Client: A phenylalanine on a strand of my target catches the eye, with binder side chains gathered around it. The target is a chromo shadow domain-containing protein from Macrosiphum euphorbiae, and the design is a 68-residue minibinder.

Target: MANIATPTTKSFYVFNGFEAGLKPRDIINLKNYNGQNYFLIKWWKTEDPTFVKTEVANARCPLLVCEFYQKHTVFKGATILSKGKRNLT

Starting binder: QFFINPGGFIILTSKKAARALFREIEKFYRTVLKNPGSEDARKAIRIIRRILARNSKKIEKYPDDDNQ

In silico complex, binder last:
Amino acid sequence: MANIATPTTKSFYVFNGFEAGLKPRDIINLKNYNGQNYFLIKWWKTEDPTFVKTEVANARCPLLVCEFYQKHTVFKGATILSKGKRNLT
Amino acid sequence: QFFINPGGFIILTSKKAARALFREIEKFYRTVLKNPGSEDARKAIRIIRRILARNSKKIEKYPDDDNQ
């Protein structure tokens, strides 16, 4: 019922914080929904991140988008190297 | 389809997912190129090119698309 104890983990809430004058703090996820890609953006002065279409974020906060891709595009092989010599074959 | 695991890495489950991610990164690159005069844009261009170069040949290693 209405306790909404962890609604943010269940809801796909699209809200363009740029239009509301919010300052983007960090991009923490990338999700495809109905053929459209969205970034999950944390905003300064708010507690809840919101989904924003990637085309909007690409134009409005390109360095955060860069940081997101740098941080998260470590594919299988790169994960192995994070611990030194493990699984180097 | 792609998602972020608990360790913070993008997980690509198929060649289709990998191609979709790279198409999205290419769209980002084209957006940045439309406004290339800023320091932010120049920095972004260098970073994107490095990401694409590092990862372009890894697509072959992913399983075929029947795991969608």

Consultant: That is the target's Phe75. Nearby, the binder's second strand pairs with the backbone of target His72, while its two helices cover the target's helical surface around Leu63, Cys66 and Tyr69. Every structure and binding effect here is a prediction model's presumably reasonable guess, not a measurement.

Client: What does Ile4Leu/Phe28Asn do to the binder?

Consultant: Predicted binding is weaker. On the first strand, Leu4 keeps target His72 but loses Asn29 and Phe68. On the first helix, Phe28 spans target Asn58, Pro62, Val65, Cys66 and Tyr69, whereas Asn28 has no lasting partner. The binder sits differently, and either substitution could be responsible. The starting design remains the parent, the best so far.

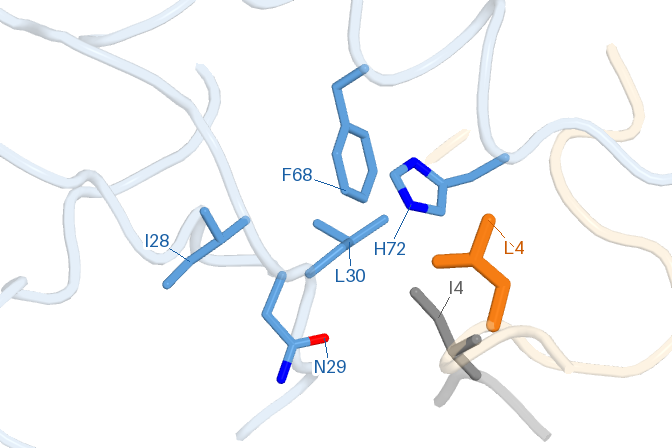
Ile4Leu, old side chain gray and new orange, with target Ile28, Asn29, Leu30, Phe68 and His72 in blue. Throughout, dashed lines are the polar contacts of just the one model drawn; the text counts only contacts that most of the models share.

Client: And Ile4Val/Arg54Val?

Consultant: This mutant is predicted to bind more tightly and becomes the parent. Val4, beta-branched like isoleucine and suited to a strand, retains target Asn29 and Phe68 but gives up His72. Position 54, on the second helix, has no persistent contact either way, and binder Leu12 leaves target Phe75, so the contacts don't explain the gain.

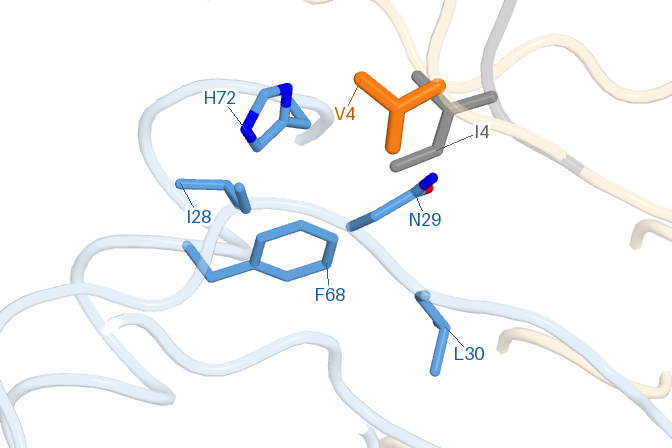
Ile4Val beside target Asn29, Leu30, Phe68 and His72.

Client: What about Val54Arg/Lys58Gly?

Consultant: The calculation disfavors it. The restored Arg54 still finds no steady partner, and Gly58 loses the lysine's contact with target Ile80. Glycine may also loosen the second helix, though its effect can't be separated from the reversion.

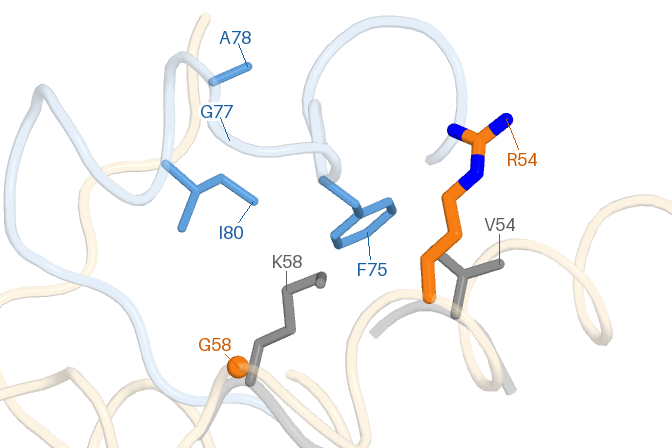
Val54Arg/Lys58Gly with target Phe75, Gly77, Ala78 and Ile80.

Client: How does Asn5Ile/Lys61Tyr fare?

Consultant: Predicted binding is much weaker. Position 5, on the first strand, engages the target in neither form, and Tyr61, on the second helix, loses only the lysine's glancing contact with target Arg86. The binder shifts, but so small a loss hardly accounts for the drop.

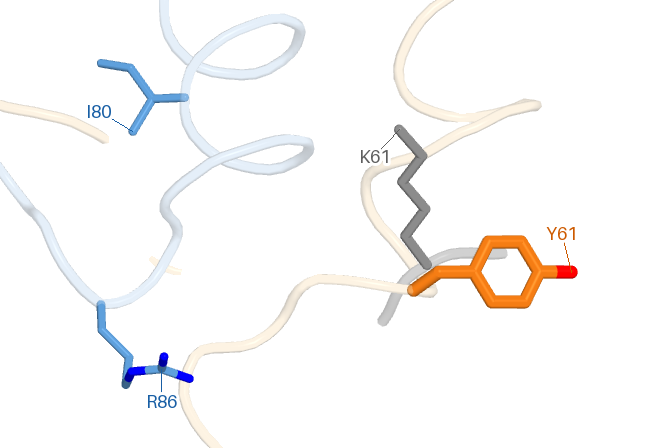
Lys61Tyr with target Ile80 and Arg86.

Client: And Tyr62Asp/Pro63Lys?

Consultant: It is strongly disfavored by the calculation. In this binder loop, Tyr62 only grazes target Ile80, and Pro63 and both replacements make no lasting contact. The binder moves, perhaps because the aromatic ring or the rigid proline helps shape the loop.

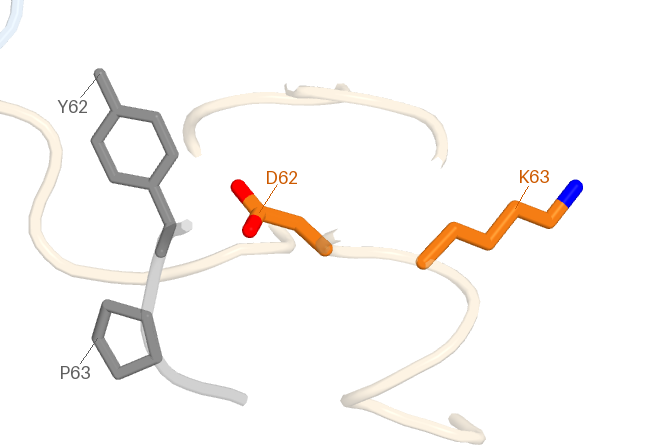
Tyr62Asp/Pro63Lys, with the old binder laid onto the new pose and no target residue close enough to draw.

Client: What happens with Phe28Thr?

Consultant: Predicted binding is about the same, so the parent stays. Threonine gives up target Pro62 and Cys66 but hydrogen-bonds to Asn58 and Tyr69. As the binder shifts, its Val32 picks up target Pro62, although Val4 loses its contacts. The new interactions may offset the missing ring.

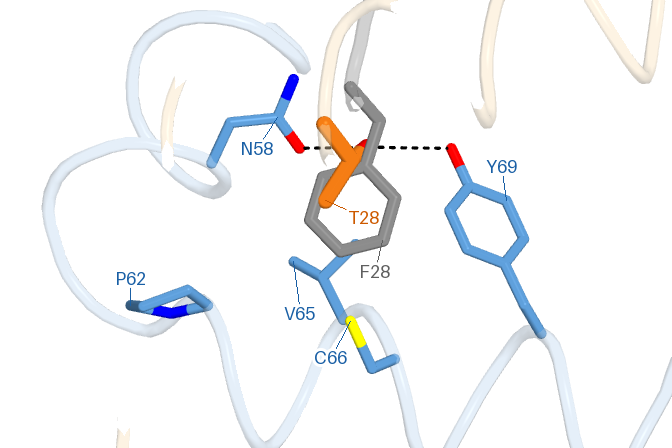
Phe28Thr among target Asn58, Pro62, Val65, Cys66 and Tyr69.

Client: And Asn5Gln/Asp40Gly?

Consultant: That mutant is predicted to bind more weakly. Position 5 still has no steady partner. On the second helix, Asp40 rests against target Leu63, which glycine only brushes. Lost surface or a more flexible helix could be the cost, but neither substitution is isolated.

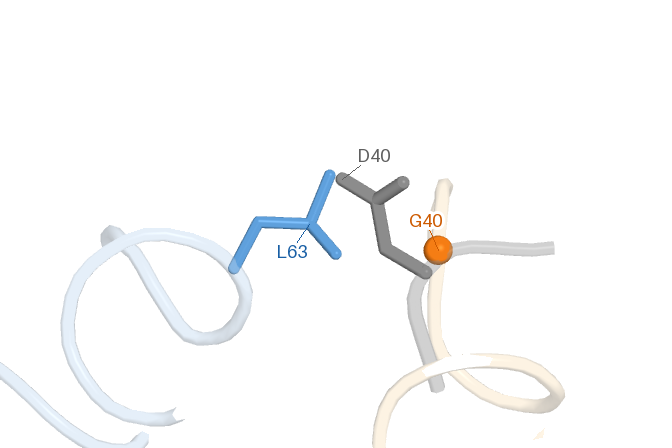
Asp40Gly next to target Leu63.

Client: What of Leu21Ile/Ile47Lys?

Consultant: Predicted binding weakens. Position 21, on the first helix, is marginal to the interface in both forms. On the second helix, Ile47 meets target Cys66 and Gln70, while lysine keeps only Cys66. A charge may sit poorly beside that largely nonpolar cysteine, though Ile21 could contribute too.

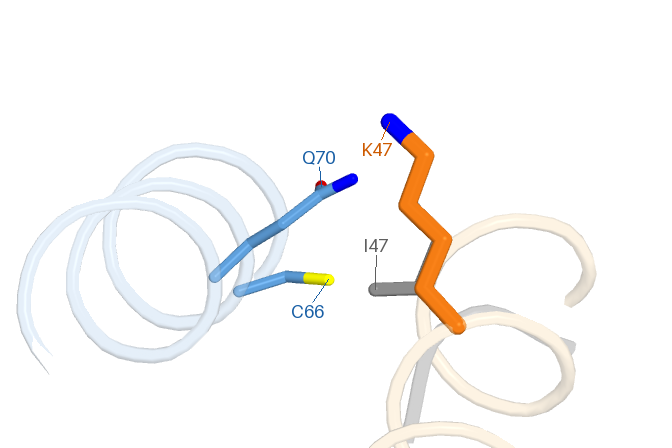
Ile47Lys with target Cys66 and Gln70, the old binder laid onto the new pose.

Client: How about Asp40Glu/Lys58Ile?

Consultant: The calculation favors it, and both substitutions join the parent. The longer Glu40 reaches target Pro62 as well as Leu63. Position 58 trades target Ile80 for Phe75, and binder Leu12 returns to that ring. A nonpolar side chain against an aromatic one plausibly helps, as may glutamate's greater liking for helices, but the credit belongs to the pair.

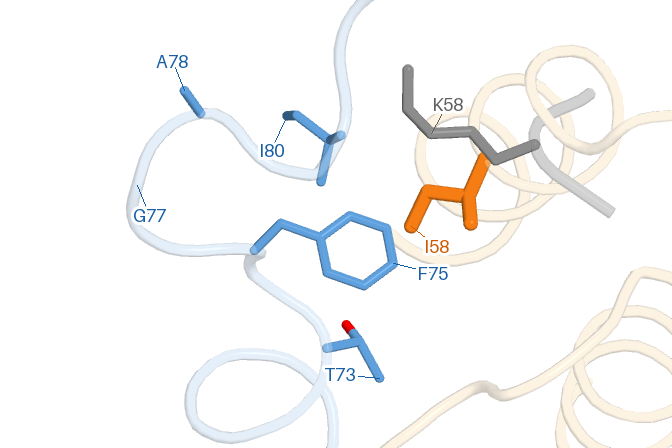
Lys58Ile with target Thr73, Phe75, Gly77, Ala78 and Ile80.

Client: And Leu12Met?

Consultant: Predicted binding is essentially unchanged, and leucine stays. Met12, on the second strand, lets go of target Phe75, but binder Val54 now meets the ring, which may compensate.

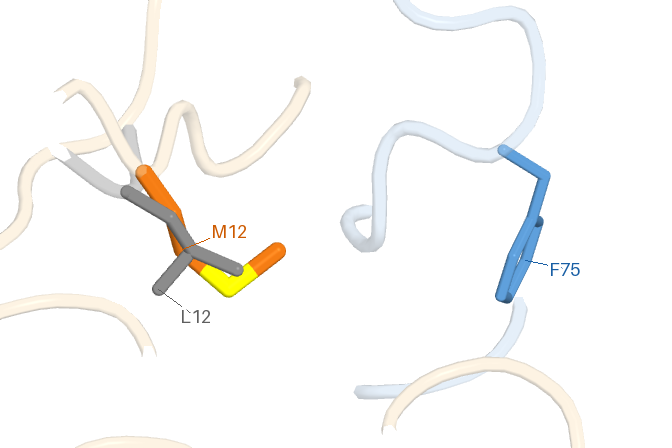
Leu12Met beside target Phe75.

Client: What does Lys43Phe do?

Consultant: It is predicted to bind more weakly. On the second helix, phenylalanine keeps target Leu63 and adds Cys66. However, the binder shifts, separating its Leu12 from target Phe75 and its Ile51 from target Gln70. The bulky ring seems to gain local contact at the expense of the wider fit.

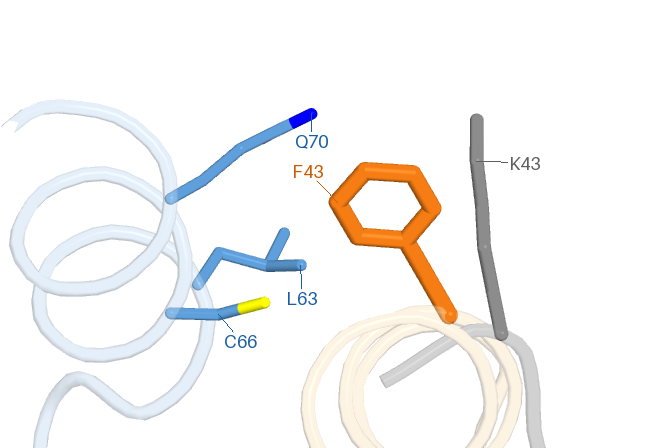
Lys43Phe with target Leu63, Cys66 and Gln70, the old binder laid onto the new pose.

Client: And Val4Pro/Lys61Tyr?

Consultant: The calculation disfavors it heavily, and the binder can't be placed reliably. In the parent, Val4 touches target Asn29, Leu30 and Phe68, while Lys61 has no regular partner. Proline lacks a backbone NH and may disrupt the first strand, but Lys61Tyr also appears in an earlier large loss, so both are suspect.

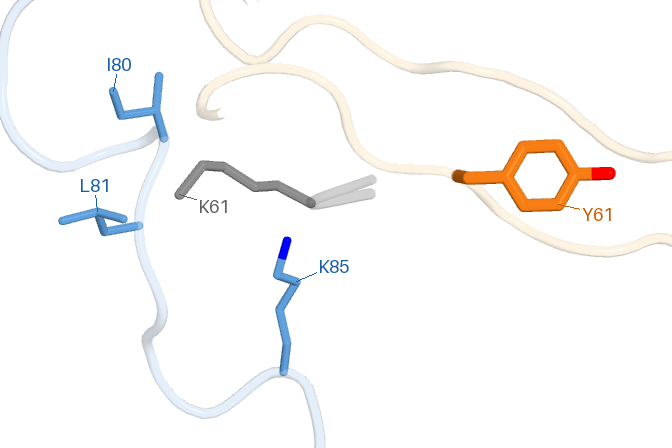
Lys61Tyr with target Ile80, Leu81 and Lys85, the mutant laid onto the parent's pose.

Client: What about Glu40Ile/Ile48Glu?

Consultant: Predicted binding is weaker. Ile40 adds target Cys66 to Pro62 and Leu63, but Glu48, further along the same helix, loses isoleucine's contact with that cysteine. Binder Thr31, Ile51 and Ile58 lose contacts too. Putting a charge in a nonpolar spot is a plausible cause, though not an isolated one.

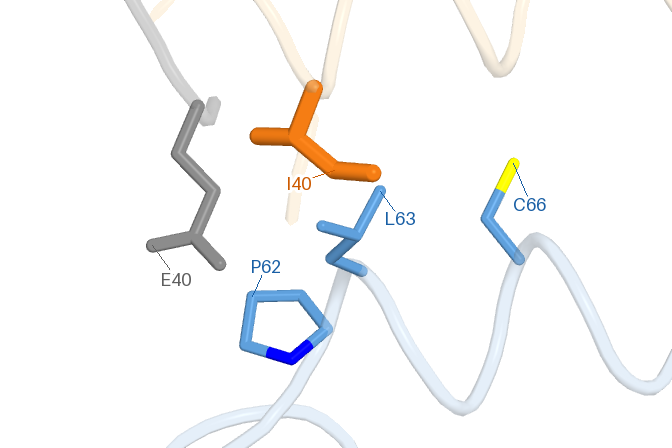
Glu40Ile with target Pro62, Leu63 and Cys66.

Client: How does Ile51Arg fare?

Consultant: It is predicted to bind far more weakly. Ile51, on the second helix, nestles against target Cys66, Tyr69 and Gln70. Arginine abandons them and hydrogen-bonds to target Thr73, including its backbone. Those bonds apparently can't replace the compact hydrophobic fit.

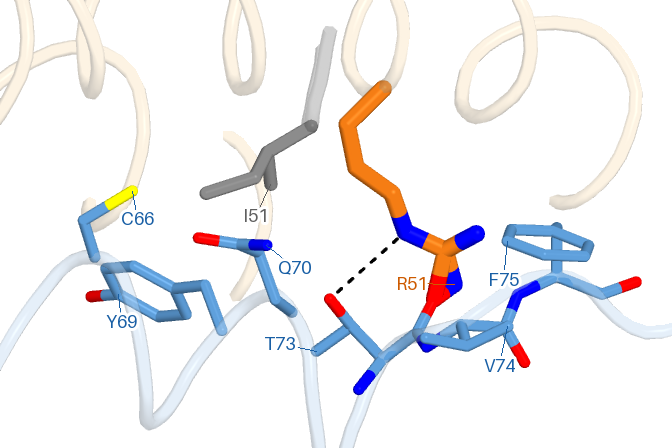
Ile51Arg with target Cys66, Tyr69, Gln70 and Thr73.

Client: And Leu12Met/Glu24Asp?

Consultant: Predicted binding is much weaker. Met12 again leaves target Phe75, but that substitution alone is neutral, which points to Asp24 or the combination. On the first helix, Glu24 hydrogen-bonds to target Asn37 and Thr54; the shorter aspartate keeps Asn37 but swaps Thr54 for Tyr69. Glutamate's reach probably suits this polar patch better.

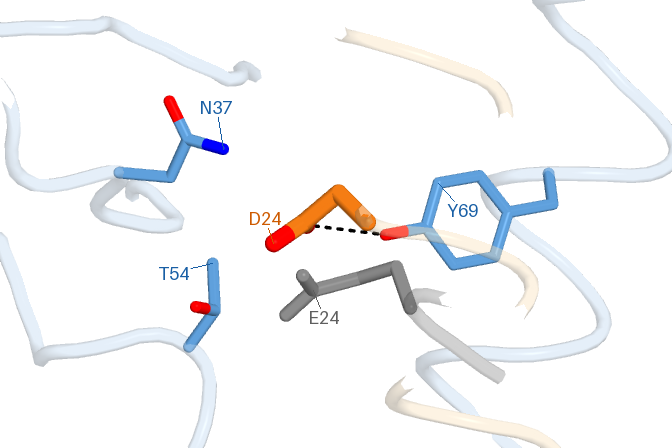
Glu24Asp with target Asn37, Thr54 and Tyr69.

Client: What happens with Ile10Val?

Consultant: Predicted binding is stronger, making this the parent. On the second strand, the side chain keeps target Phe68 and exchanges His72 for Leu30. Its backbone still bonds to target His72 and now also to Val74. Binder Leu12 gains a backbone bond to target Val74, and Ile11 meets target Lys76. The smaller side chain appears to let the strands pair more fully.

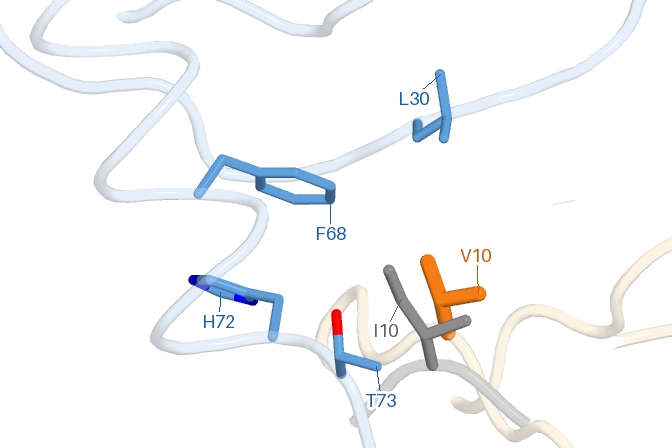
Ile10Val with target Leu30, Phe68, His72 and Thr73.

Client: And Ile47Gln?

Consultant: The calculation strongly disfavors it. Glutamine still touches target Cys66, but binder Leu12 loses its backbone bonds to target Val74 and Lys76, and Ile11 also parts from that lysine. A polar group here may disturb the fit as far away as the strand, consistent with the weaker prediction for the Lys47 mutant.

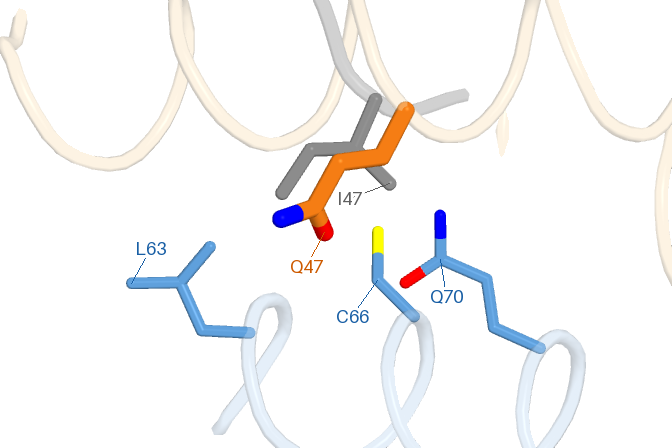
Ile47Gln with target Leu63, Cys66 and Gln70.

Client: Which design comes out best overall?

Consultant: The one carrying Ile4Val/Ile10Val/Asp40Glu/Arg54Val/Lys58Ile. It is predicted to bind far more tightly than the start, with a confidently modelled interface.

Final binder: QFFVNPGGFVILTSKKAARALFREIEKFYRTVLKNPGSEEARKAIRIIRRILAVNSKIIEKYPDDDNQ

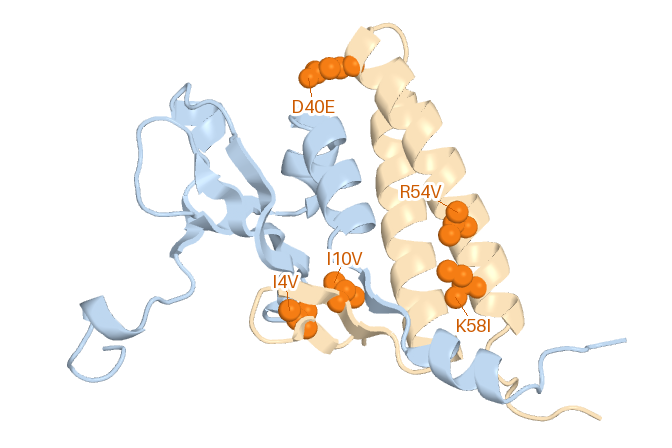
The final complex, target pale blue and binder pale orange, with side chains that differ from the start as orange spheres.

Client: So what does this target want from a binder?

Consultant: The predictions favor a strand that pairs with the backbone of target His72, Val74 and Lys76, with valine preferred over isoleucine at binder position 10. They favor nonpolar side chains around target Phe75, supplied by binder Leu12 and Ile58, and isoleucines at binder positions 47, 48 and 51 facing target Cys66 and Gln70. The evidence is clearest for 47 and 51, where single polar substitutions are very costly.

Glutamate looks preferable to aspartate at binder position 24, by target Asn37. Position 28 accepts either a broad phenylalanine or a hydrogen-bonding threonine. Val4, Glu40, Val54 and Ile58 arrive in favored pairs, so their individual worth is uncertain.

The predictions argue against polar or charged groups on the binder's isoleucine face and against an aromatic ring at 43. Less certainly, since these come in double mutants, they discourage glycine in the second helix, proline in the first strand, tyrosine at 61 and replacing the Tyr62 and Pro63 loop residues. A new local contact is favored only as part of a good fit across the whole interface.